Side-chain swaps in a minibinder for a GGDEF domain-containing protein

The target was a GGDEF domain-containing protein from Aquificota.

Target sequence, possibly a single domain: MSEEHIYDFEVFRALVELEINRIKRYKKSNTFSIAFLYAPNLAKEIEEKKPKGLDIVFKIKSHLRSTDVITPVEEDFVFLFFPETGKKDVEKAIERIKKVFKDKEIIEGIASYPDDGKDKYQLFNKLVDIMNKKLIPVIELSSEEH

Starting binder: MKKRKRKKISKKAWRVIEILLIFIYPFLSHDGVGFDEEDFEELIKKVENAKSATEALDPIQDFLEEKSKKKQ

Every structure and binding outcome here is a prediction from a modeled interface, not a measurement.

The first binder mutant, P26R/L28F/T54N, ranked better than the start and became the best design so far. On helix 1, R26 traded proline's contact with target E10 for F9 and a salt bridge to E74. F28 reached target K120, Y121 and F124, where leucine had made no lasting contact. On helix 3, N54 added a hydrogen bond to the backbone of target N132. Any of these could have helped.

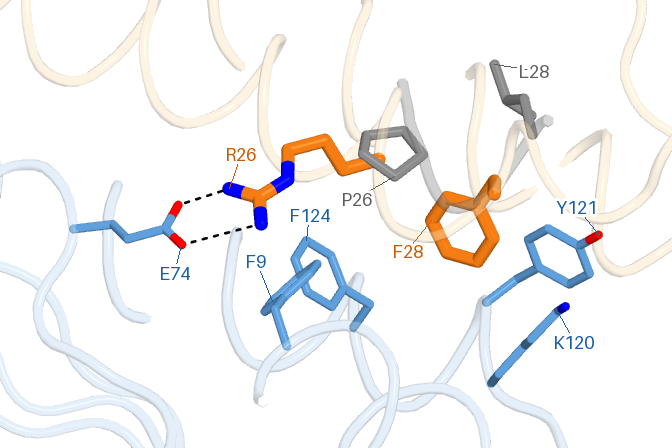
P26R and L28F near target F9, E74 and Y121, with the old binder overlaid on the new pose, old side chains gray, new ones orange and target residues blue. The close-ups each come from a single predicted structure, whose polar contacts are dashed; some don't hold up in repeat predictions, and the text doesn't count them.

D31S/A53E/Q61M/E65M underperformed that design in silico. The loop swap D31S gave up a salt bridge to target K120, M61 lost hydrogen bonds to target N125, and E53 put a negative charge beside target E140. Poorer polar pairing may have been the cost.

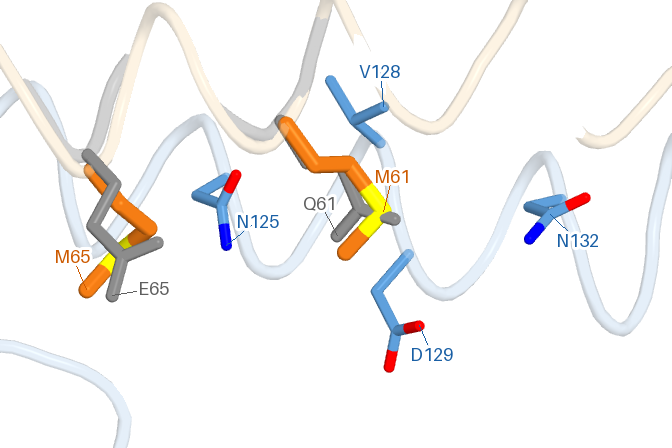
Q61M and E65M beside target N125, V128 and D129.

R4K/A13E/F27Y was computed to be unfavorable. On helix 1, E13 sat against target E140, a likely repulsion, and Y27 lost phenylalanine's contact with target F12. Binder position 4 never settled against the target.

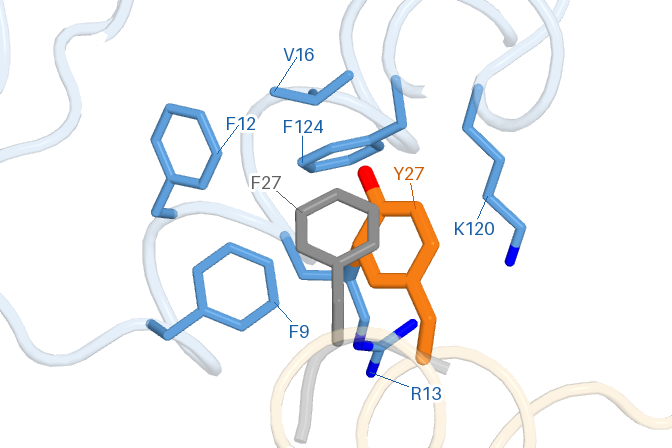
F27Y among target F9, F12, R13 and F124.

F23L ranked about level and was not kept. The smaller helix 1 side chain held target F9 and F79 but let go of E74 and F77, suggesting that a ring was not essential here.

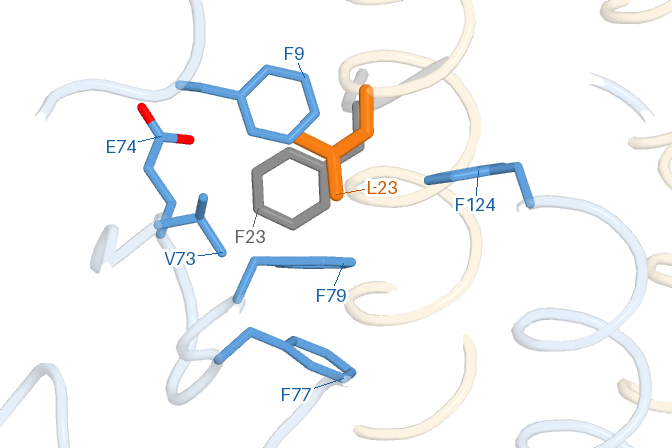
F23L near target F9, F77 and F79.

S10M/R26Y/N54Q/L64W ranked far worse and could not be placed reliably on the target. It removed the arginine that had paired with target E74 and added bulk where L64 had met target F124 and N125, but the cause remained unclear.

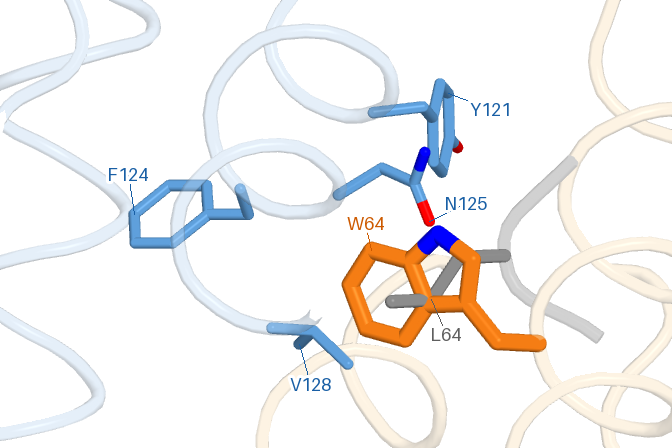
L64W with target Y121, F124 and N125.

V16L was predicted to impair binding. The longer helix 1 residue retained target F77, I136 and I139 and added L135, so lost contacts did not explain the result. Valine's compact shape may simply have fitted better.

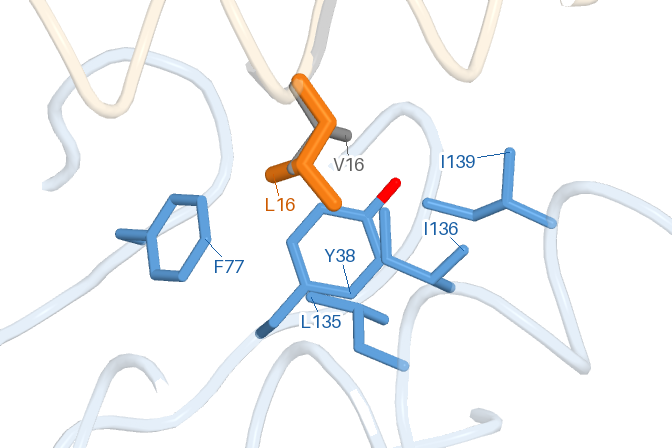
V16L among target F77, L135, I136 and I139.

I19V was computed to be roughly neutral and was set aside. Valine on helix 1 touched target E75 and F77 as isoleucine had, so the extra carbon seemed dispensable.

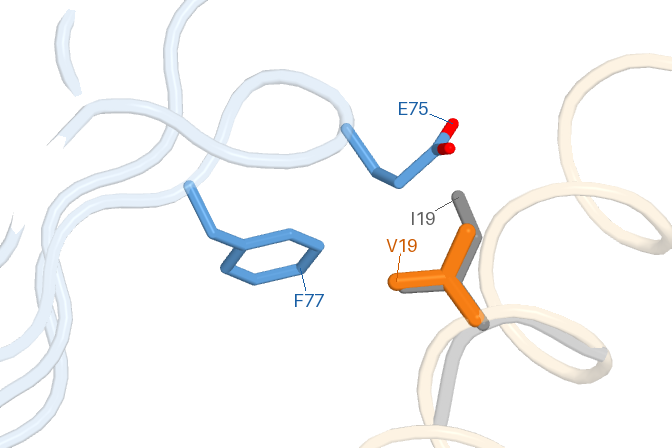
I19V beside target E75 and F77.

M1R/I24W/F28W underperformed badly in silico, yielding no trustworthy complex. Binder M1 had been uninvolved, while I24 and F28 had both rested on target F124. Two tryptophans may have overcrowded that patch.

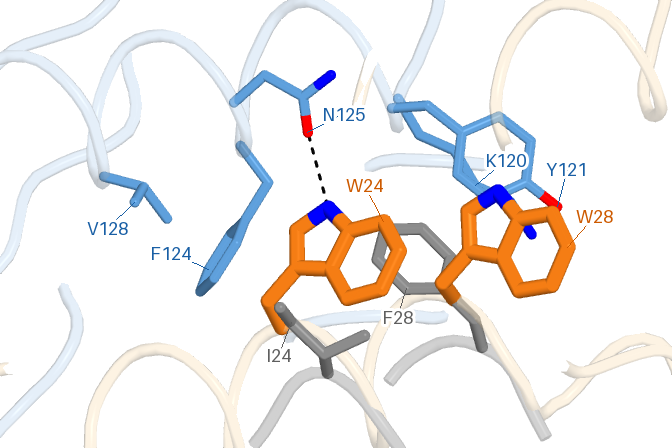
I24W and F28W with target K120, Y121 and F124.

A53L ranked worse. On helix 3, leucine pressed against target I136, which alanine had only grazed, but binder V16 lost target F77 and binder L20 lost target F124. The added bulk may have disturbed the seating of helix 1.

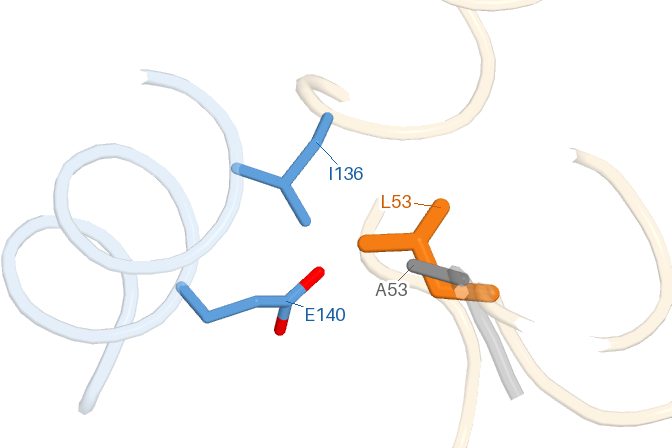
A53L near target I136 and E140.

L57F was predicted to improve binding and joined the best design so far. Leucine on helix 3 had touched only target N132, whereas phenylalanine also reached V128, M131 and I136. Covering this mostly hydrophobic patch probably outweighed losses nearby, including a hydrogen bond from binder N54 to target N132.

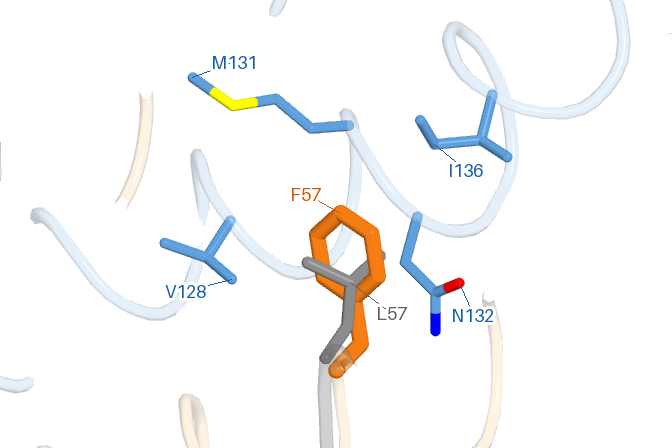
L57F among target V128, M131, N132 and I136.

R15K/F23Y/Q61L was computed to be unfavorable against the F57 design. K15 preserved the salt bridge to target E75, and Y23 gained a hydrogen bond to the backbone of target E74, but L61 lost its side-chain bond to target N125. That loss, or a hydroxyl near the target's phenylalanines, may have hurt.

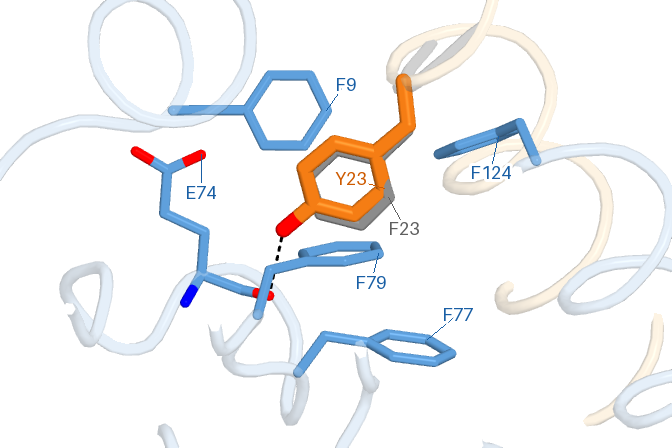
F23Y near target F9, E74, F77 and F79.

I9R/A13M/F27Y/G34Y ranked far worse. In the binder's loops, R9 gained a salt bridge to target E140 and Y34 stayed peripheral. M13 moved from target E140 to I136 and I139, while Y27 lost target V16 and K120. Tyrosine at 27 was again a suspect, though never tested alone.

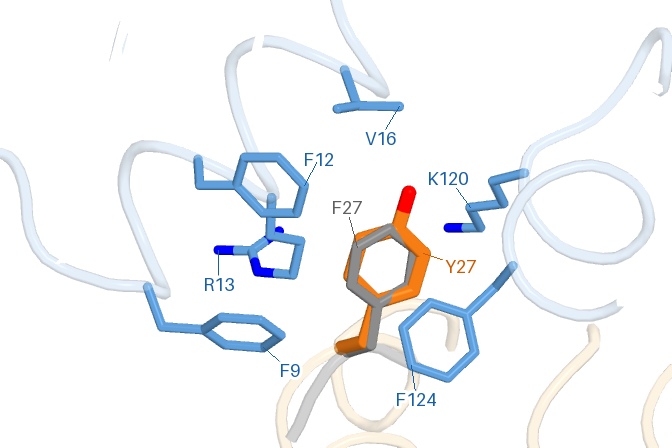
F27Y with target F9, F12, V16 and K120.

F27L/F57V/L64I was predicted to impair binding severely, and the binder shifted. L27 kept only target F124 from the old pocket and picked up F79, V57 left target V128, M131 and N132, and I64 slid toward V128 and N132. Removing both rings plausibly cost the binder its anchors.

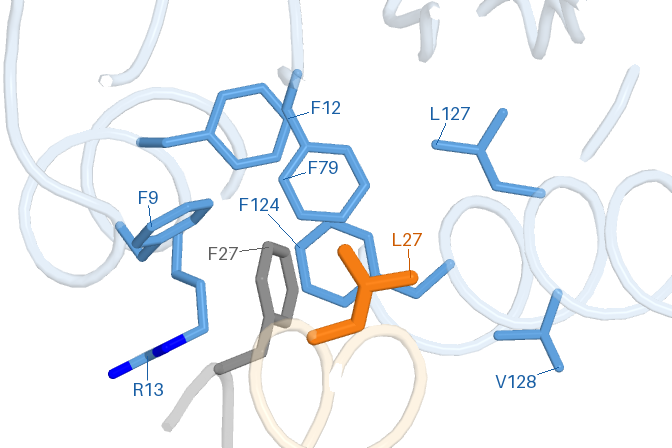
F27L near target F9, F79 and F124.

R15Y/F27W/L64R was computed to be strongly unfavorable, with no dependable binding arrangement. It removed the binder's charge facing target E75, enlarged the ring at 27 and put a charge near target F124. Their effects could not be separated.

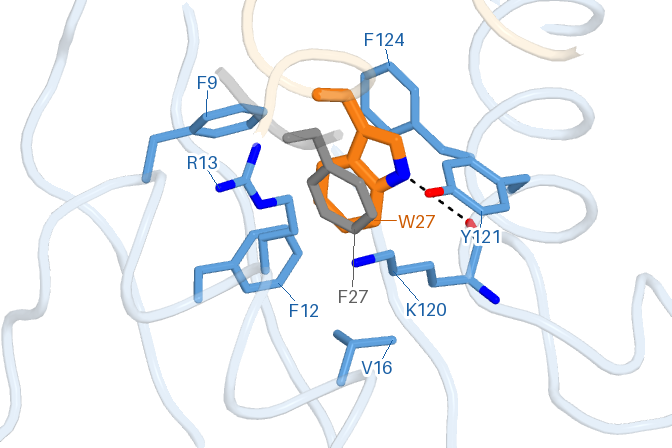
F27W with target F9, F12, R13 and F124.

H30D/Q61H/L64Y underperformed by a wide margin in silico. Loop residue H30 had leaned on target R13, whereas D30 lay near the like-charged target E10. H61 kept glutamine's partners and Y64 added target Y121, yet binder I24 lost target F124. Repulsion or crowding could have been responsible.

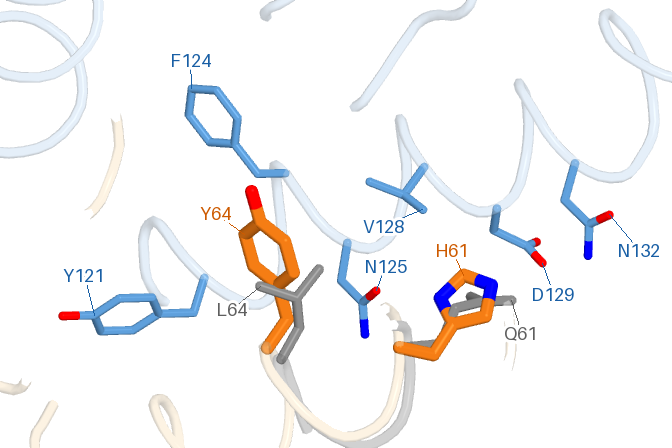
Q61H and L64Y beside target Y121, F124, N125 and D129.

K7H/F57H/E65K ranked far worse, and the binder changed position. H57 held on to target N132 but lost V128, M131 and I136, while H7 and K65 made no stable contact. The smaller, more polar ring probably suited that hydrophobic patch poorly.

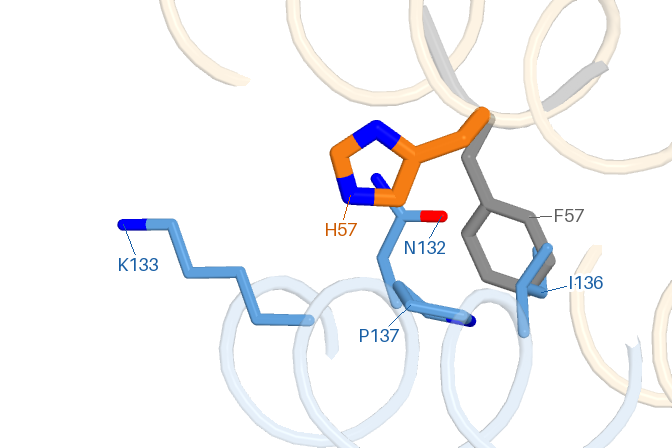
F57H near target N132 and I136, with the old binder overlaid on the new pose.

I19S/Q61K/L64I/K67L outperformed the best design so far in silico and was kept. S19 gave up target F77 but hydrogen-bonded to E75. On helix 3, K61 still lay along target N125 and V128 and added a salt bridge to D129, I64 exchanged target F124 for Y121, and L67 stayed on Y121. The new polar pairs may have helped, even though binder R15 lost its salt bridge to target E75, but no swap was isolated.

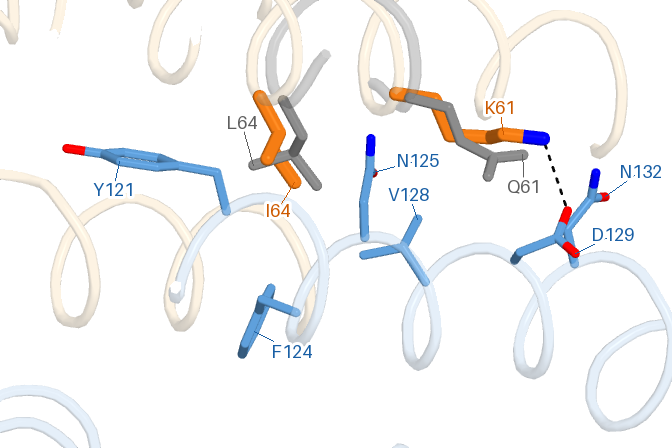
Q61K and L64I beside target Y121, N125 and D129.

That mutant was the overall best and ranked far better than the start, carrying I19S/P26R/L28F/T54N/L57F/Q61K/L64I/K67L.

Final binder: MKKRKRKKISKKAWRVIESLLIFIYRFFSHDGVGFDEEDFEELIKKVENAKSANEAFDPIKDFIEELSKKKQ

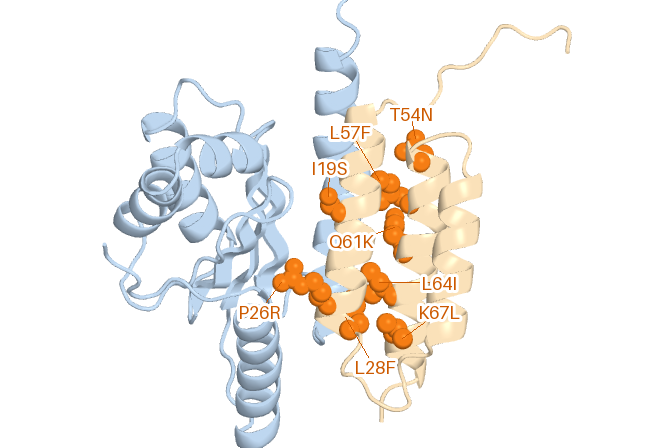
The final complex, with the target pale blue, the binder pale orange and side chains changed from the start as orange spheres.

The predictions favored a hydrophobic binder face built around phenylalanines: F27 among target F9, F12 and F124, F28 against target Y121 and F124, and F57 over target V128, M131 and I136. Of these, only F57 was supported by a lone swap. Around them, they preferred compact V16 and A53, and tolerated phenylalanine or leucine at 23. Aliphatic residues at 64 and 67 covered target Y121 in the best design.

At the edges, the favored designs met the target's acids with complementary partners: binder R26 for E10 and E74, K61 for D129, and S19 for E75. The predictions argued against leucine at 16 or 53. Less directly, since these swaps came in groups, they discouraged acids facing target E10 or E140, replacing F27, small or polar residues at 57, paired tryptophans at 24 and 28, and large aromatics or arginine at 64.